# Minibinder mutations against the ParB/Sulfiredoxin domain-containing protein of Deminuibacter soli

Target sequence: MHITKLLDAGVALTPSQAKLCIPIINRLYIKMANGIKFASITVDGDVISNGHHRYIASLLAEYEIGKVPGVVSKNVVIGWESVVFEEEEWEEPDQIHEFNVQDAAESGISLEIIMGLLK

Starting minibinder: SETERELAEIRRLARRAKRLIRQGADEEARAVAEEAFRRYEELAARVGGSPKSIIRLKFQLVMLELLLFNR

This is the structural model for those sequences.
Amino acid sequence: MHITKLLDAGVALTPSQAKLCIPIINRLYIKMANGIKFASITVDGDVISNGHHRYIASLLAEYEIGKVPGVVSKNVVIGWESVVFEEEEWEEPDQIHEFNVQDAAESGISLEIIMGLLK
Amino acid sequence: SETERELAEIRRLARRAKRLIRQGADEEARAVAEEAFRRYEELAARVGGSPKSIIRLKFQLVMLELLLFNR
């Protein structure tokens, strides 16, 4: 029940970003499910200030993402019901490649394996 | 095999749901996606969640669920 986890307001953090990129979430989800580690997200109280994609991917992958203090630049907190998950890719191929290279270097998993997971 | 045939059926439902979303038929798309998830859960319960083809199908269906999240 993945949607149910996102709607569980009792323990869920709240977003400060109205749009999220499905392709980015997908890549993070696959990486988390395959042992790649990611830096903590930042939170201002219960509001995510940075790391929305990592947060959603972590819930989907049942990955325990770290959380450290941050600052939300807006005064308005939005609900998950107001967030649009976009199908269109936000990242350029070169950016995606550089993230994969970084992940390979940090995890010890070969770049070839990481690229194969994402295909 | 029967497992491969069922995988193909579930993939077809997922593609159909995406087409319905692009056509603006959100309620029908949601119903088709729910059927795909139901069949996925039954298949995974029967054959296990570990085979690569089952894992890849799970990823596809999760992304479809996000696409439908608040449509």

Every structure and every statement about binding here came from computation, not from experiment.

## Binder helix 3 at target I3 and Y29

The mutant E65->Y was predicted to bind more weakly than the starting design. Binder E65, in helix 3, had rested against target I3, and with tyrosine there the complex could not be modelled with confidence. A bulky, uncharged ring may have fitted poorly at the start of the target's first helix.

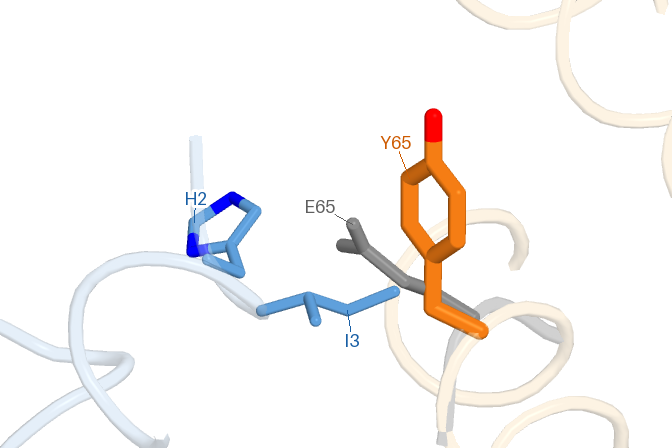
E65->Y laid onto the earlier pose near target H2 and I3, with the old side chain in gray, the new one in orange and target residues in blue. Only one of the repeated predictions is pictured each time, with dashes for its possible hydrogen bonds; the discussion ignores those that don't recur across predictions.

K58->N/F59->M also gave weaker predicted binding. In binder helix 3, K58 had only grazed target Y29, while F59 lay against target Y29, I30 and A33. The mutant had no reliable pose. Losing a flat ring from that hydrophobic patch was a plausible cause, though the mutations were not tested separately.

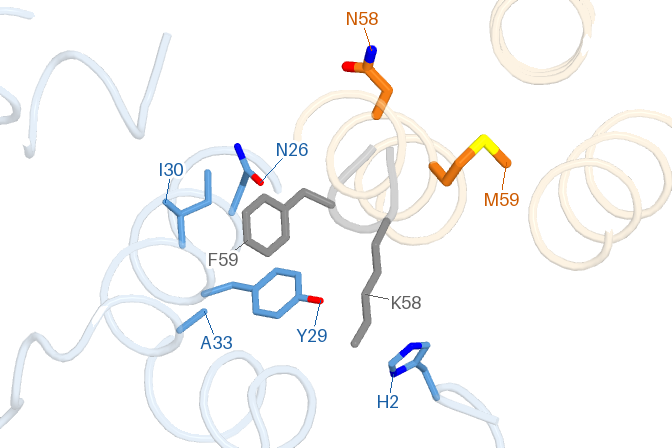
K58->N/F59->M placed on the earlier pose, with target N26, Y29, I30 and A33.

## Binder position 56 and target I30

R56->Y was predicted to bind much more tightly and became the working design. The arginine, early in helix 3, had hydrogen-bonded to the backbone of target K119. The tyrosine bonded to the backbone of target L117 instead and also packed against target I30, which suggested that this site rewarded nonpolar contact combined with a polar tip.

The binder shifted as well. Its F37 reached target H2, and its I55 gained packing and a backbone hydrogen bond with target Y29, while its M63 left Y29.

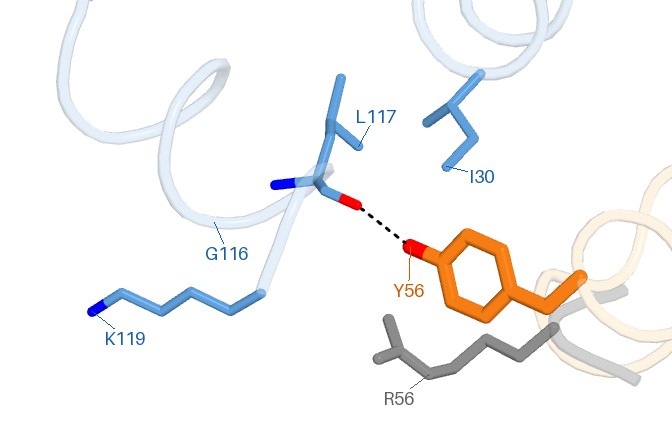
R56->Y among target I30, G116, L117 and K119.

Predicted binding was far weaker for R22->K/Y56->Q than for the working design. In binder helix 1, the salt bridge from R22 to target E87 dwindled to a faint contact. Q56 only brushed target K119, without the tyrosine's hold on I30 and L117. Binder F37 and I55 lost their new contacts, while F59, V62 and M63 regained ones seen at the start. Glutamine may have been too short and polar to hold the shifted position, but the lost salt bridge could also have mattered.

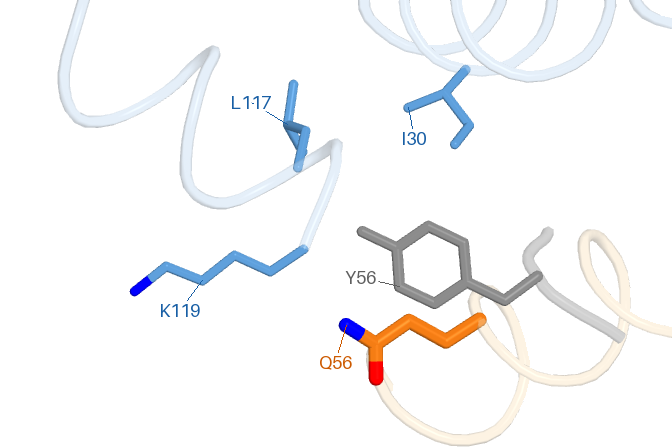
The Y56->Q mutation with target I30, L117 and K119.

A31->R/Y56->A was likewise predicted to bind much more weakly. Binder position 31, in helix 2, had no lasting target contact as either residue. The binder adopted a different pose, with A56 against target L7. A methyl group could neither reach far nor form a hydrogen bond, so the loss of the tyrosine seemed the likelier cause.

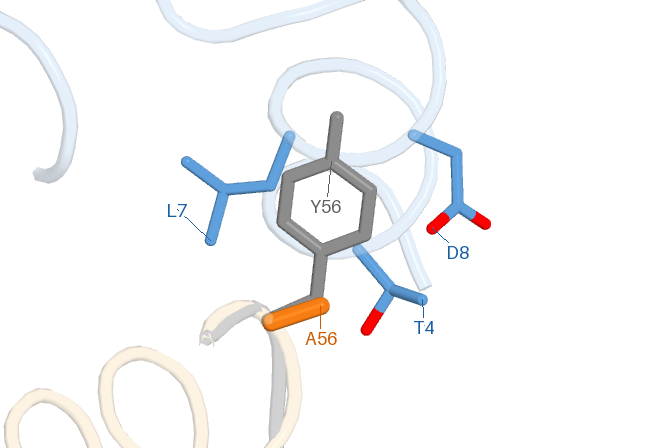
Y56->A, with the old binder laid onto the new pose beside target T4, L7 and D8.

## The target's N-terminus and the patch around F85

F69->R made predicted binding much weaker. Near the end of binder helix 3, F69 had nestled among target T4, W80, E81 and F85. No dependable pose emerged with arginine, whose flexible, charged side chain was probably a poor substitute for a ring beside the target's aromatic residues.

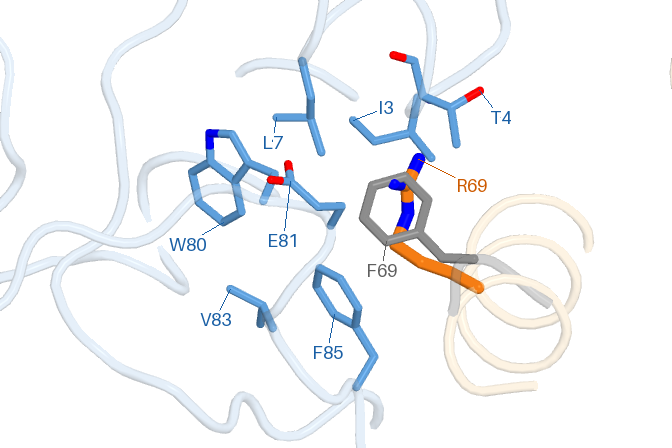
F69->R overlaid on the earlier pose, with target T4, W80, E81 and F85.

The mutant F37->W was predicted to bind far more weakly. From binder helix 2, F37 had packed against target M1 and H2. The tryptophan made no persistent target contact, and the binder docked differently. In this sequence, the larger ring apparently did not support the earlier arrangement.

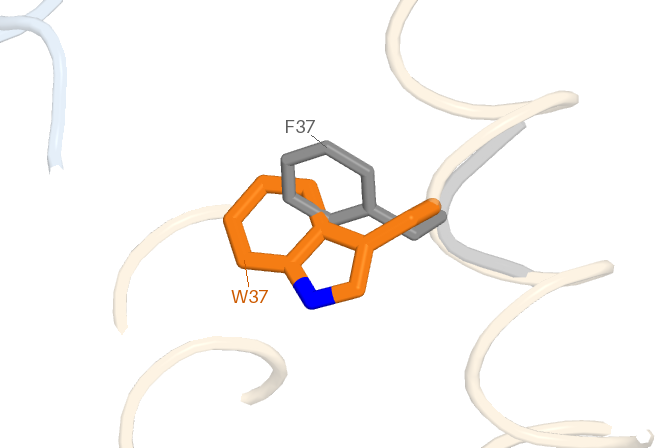
F37->W, with the old binder laid onto the new pose and no target residue near enough to draw.

A large drop in predicted binding followed F37->Y/L66->W. Besides altering the ring that met target M1 and H2, this mutant enlarged binder L66, which had fitted between target I3, I22 and F85 from helix 3. Its placement was too uncertain to read contacts from. Tryptophan may have overfilled the leucine's site, although the added hydroxyl at 37 could not be ruled out.

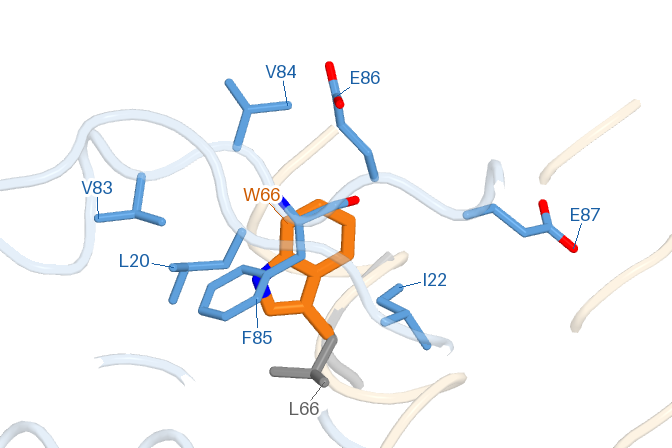
The L66->W mutation set on the earlier pose, near target I22, V83, F85 and E87.

K58->W/E65->Q was also predicted to bind much more weakly, and no pose could be assigned with confidence. In the working design, binder K58 lay along target Y29 and hydrogen-bonded to the backbone of target L60. Binder E65 packed against target H2, I3 and T4, bonding to the backbone of I3 and T4 and to the T4 side chain.

A carboxylate suits the exposed amide groups at the start of a helix, and neutral glutamine would be expected to hold them less well. Tryptophan, for its part, lacked the lysine's slim shape and charged tip. Either change could have been responsible.

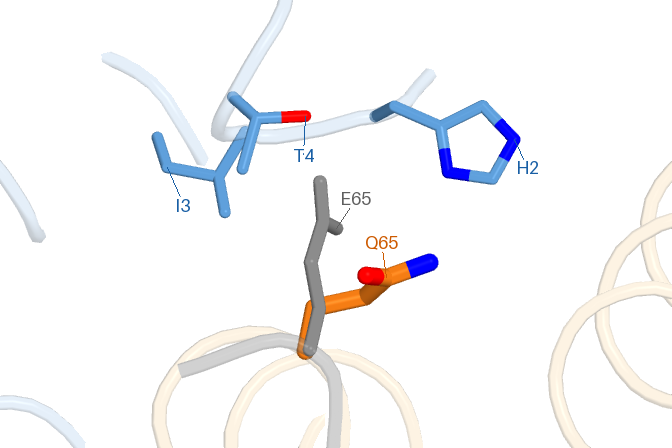
The E65->Q mutation laid onto the earlier pose, facing target H2, I3 and T4.

## Binder helix 2 and the length of helix 3

For E34->A/K52->Q, the prediction was much weaker binding. Binder E34, in helix 2, had only skimmed target H2, and binder K52, at the start of helix 3, had only skimmed target L117. Neither replacement kept a steady contact, and binder F37 lost its packing on H2. Such small contact changes did not readily explain so large an effect.

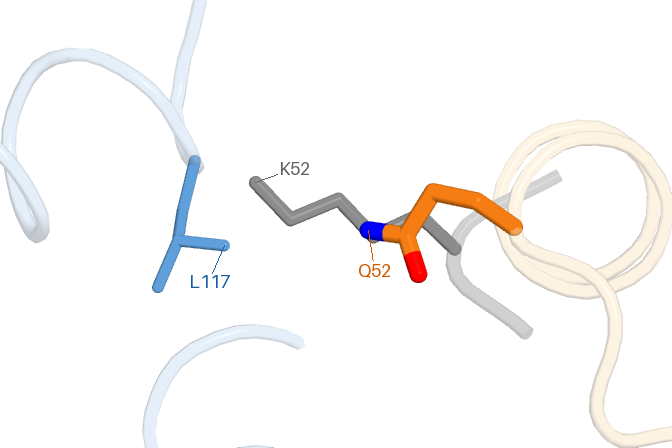
The K52->Q mutation beside target L117.

L66->D/N70->M was predicted to bind far more weakly too. Binder L66 had occupied the hydrophobic site at target I3, I22 and F85, and binder N70 had hydrogen-bonded to the backbone of target E81 and V83. The mutant yielded no trustworthy pose. Aspartate would have put a charge among nonpolar side chains, and methionine could not donate the asparagine's hydrogen bonds, so both may have contributed.

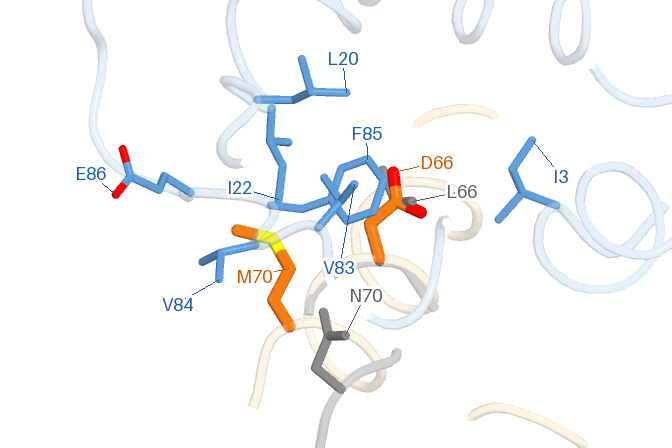
L66->D/N70->M superimposed on the earlier pose, with target I3, I22, V83 and F85.

F37->W/K52->Q was predicted to bind more tightly and was carried forward as the working design. Binder W37 packed against target H2, though no longer against M1. Binder Q52 traded the lysine's slight touch on target L117 for a hydrogen bond to target N34, a natural pairing of amides. Binder E65 gained a hydrogen bond to H2 and lost the one to the T4 backbone.

Each mutation had appeared earlier in a mutant with much weaker predicted binding, F37->W alone and K52->Q with E34->A. The benefit therefore seemed to depend on context, perhaps because the bond to N34 steadied a pose in which the larger ring could sit against H2.

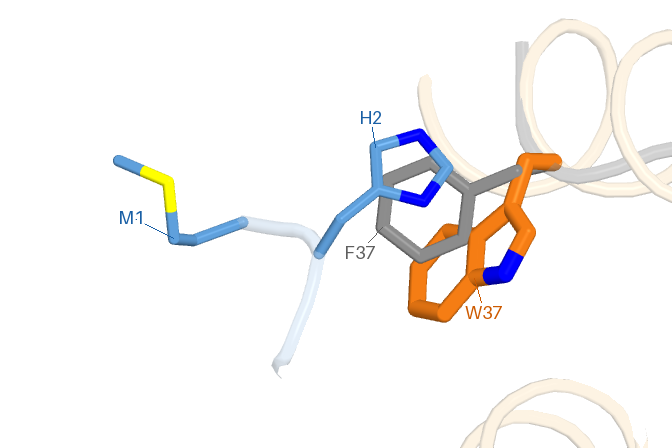
The F37->W mutation next to target M1 and H2.

Y56->K/M63->T also gave tighter predicted binding, and it became the new working design. Binder K56 kept the packing on target I30 and the hydrogen bond to the L117 backbone, and added a bond to the backbone of target K119. It no longer packed against L117, but binder Q52 now did. Midway along helix 3, T63 touched target I22 as the methionine had.

Lysine apparently offered what tyrosine had, a nonpolar stretch ending in a hydrogen-bond donor, plus a charge suited to the target's C-terminus. The original arginine had been long and positive too but had not packed on I30, so those traits alone seemed insufficient. The threonine's share of the gain remained unknown.

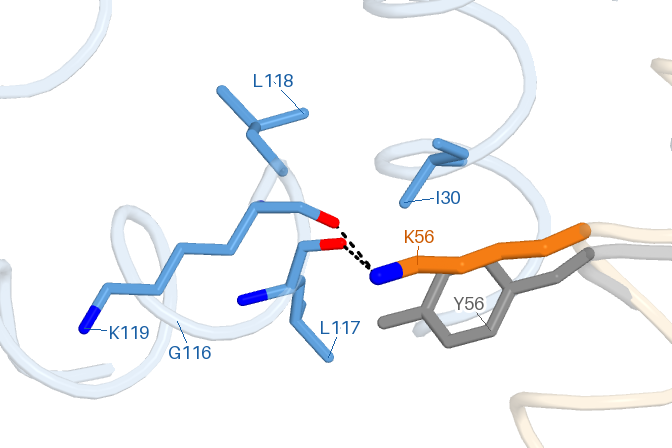
The Y56->K mutation with target I30, L117, L118 and K119.

## Positions in and around the contact face

The mutant L7->Q was predicted to bind more weakly than the working design. This position in binder helix 1 made no steady target contact before or after. Binder W37 lost its packing on target H2, while binder N70 recovered a hydrogen bond to the backbone of target E81. Any effect was presumably indirect, possibly through the packing of the binder's own helices.

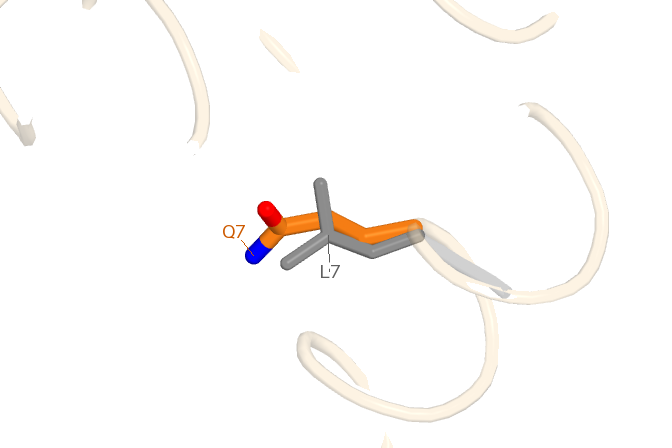
L7->Q in the binder, with no target residue close enough to show.

With W37->L/K58->A, predicted binding became much weaker. Binder W37 had both packed against and hydrogen-bonded to target H2, and binder K58 had run along target Y29 to the L60 backbone. The mutant could not be placed reliably. Both replacements were smaller and had no side-chain donor, so contacts were probably lost in separate parts of the interface.

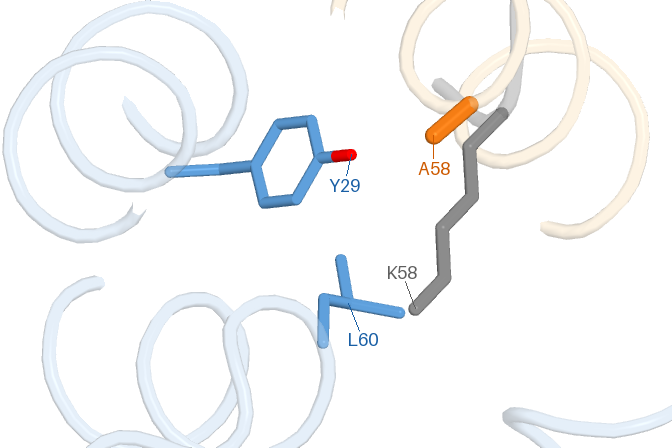
The K58->A mutation laid onto the earlier pose, near target Y29 and L60.

P51->S/L64->A left predicted binding about the same, and the working design was kept. Neither binder position 51, in the loop before helix 3, nor position 64, within that helix, engaged the target steadily in either form, which probably explained the tolerance. A salt bridge from binder R22 to target E87 reappeared without evident benefit.

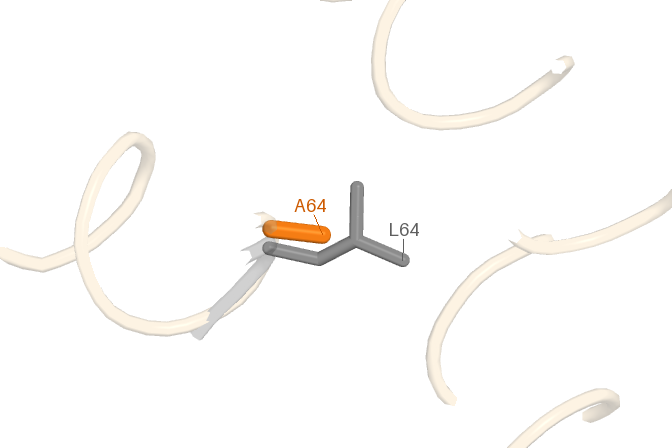
The L64->A mutation, with no target residue within drawing range.

L68->E/F69->Y was predicted to bind about as tightly as the working design and was not adopted. Binder position 68, late in helix 3, stayed clear of the target. Y69 preserved the ring's packing on target T4, W80 and E81 and added a hydrogen bond to target D8. Binder R22 again paired with target E87, but W37 lost its packing on target H2. Unlike arginine, tyrosine kept the aromatic ring, which probably explained why it was accommodated.

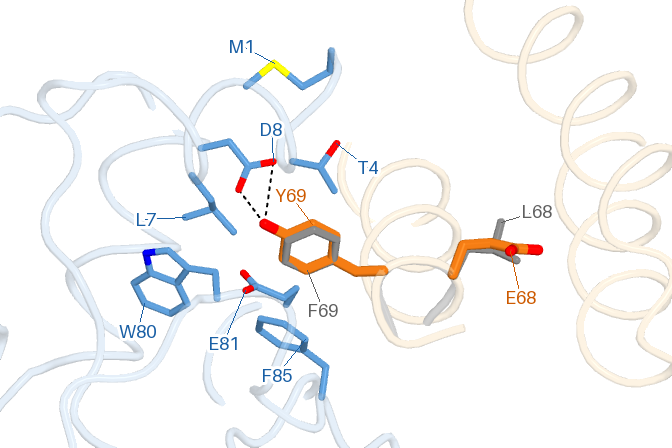
L68->E/F69->Y with target T4, D8, W80, E81 and F85.

G49->K made no appreciable difference to predicted binding, so it was not kept. The glycine, in the binder loop before helix 3, had no steady target contact, whereas the lysine formed a salt bridge with target E62. Binder E65 gained packing on target T4, and binder Q52 lost it on target L117. A charge pair at the rim, probably exposed to water, may have been worth little.

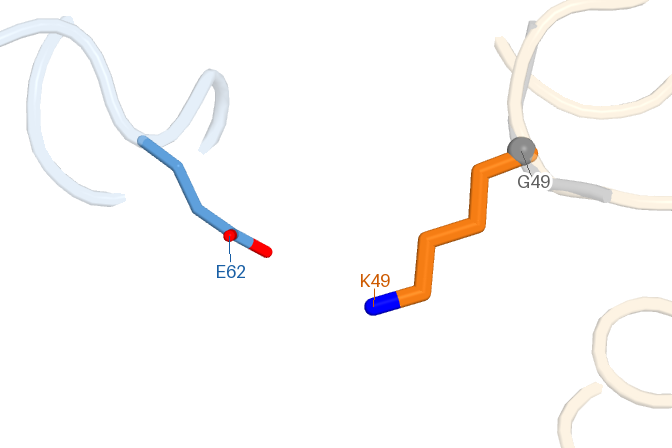
G49->K beside target E62.

## The final design and the target's preferences

The best design overall came from the Y56->K/M63->T mutant. It differed from the start by F37->W/K52->Q/R56->K/M63->T and was predicted to bind much more tightly, with a confidently modelled interface.

Final minibinder: SETERELAEIRRLARRAKRLIRQGADEEARAVAEEAWRRYEELAARVGGSPQSIIKLKFQLVTLELLLFNR

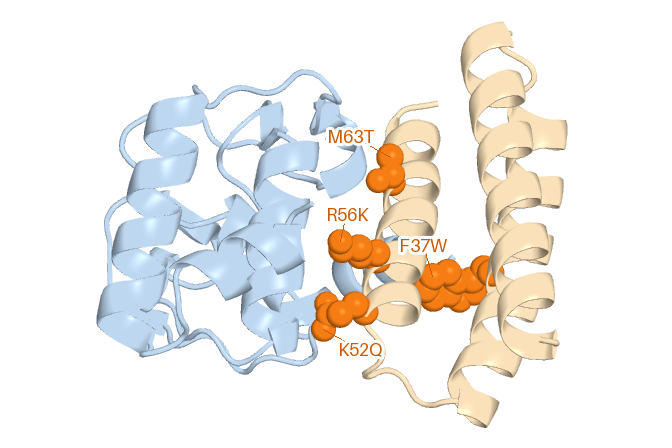
The whole final complex, with the target in pale blue, the binder in pale orange and side chains that differ from the start as orange spheres.

The predictions favored a binder whose helix 3 laid hydrophobic side chains along the target. Binder I55, F59 and V62 covered the area around target Y29 and L60, while T63, L66 and L67 met target I22, with L66 also reaching I3 and F85. Position 69 did best with an aromatic ring, phenylalanine or tyrosine, against target W80.

Around that core, the models favored polar groups that reached the target's backbone: binder E65 at the start of the first helix, K58 at L60 and N70 at V83. At position 56 they preferred tyrosine or lysine, which packed on target I30 while bonding to the L117 backbone. Binder W37 at target H2 was favored only together with Q52 at target N34. Binder E41 also bonded to H2 and K18 paired with target E87, though neither was varied.

The predictions argued against replacing the glutamate at 65 or putting arginine at 69. With less certainty, because the mutations came in pairs, they also disfavored glutamine or alanine at 56, replacing K58 or F59, and charge or extra bulk at 66. Added polar contacts at the rim, to target D8 or E62, brought no predicted gain.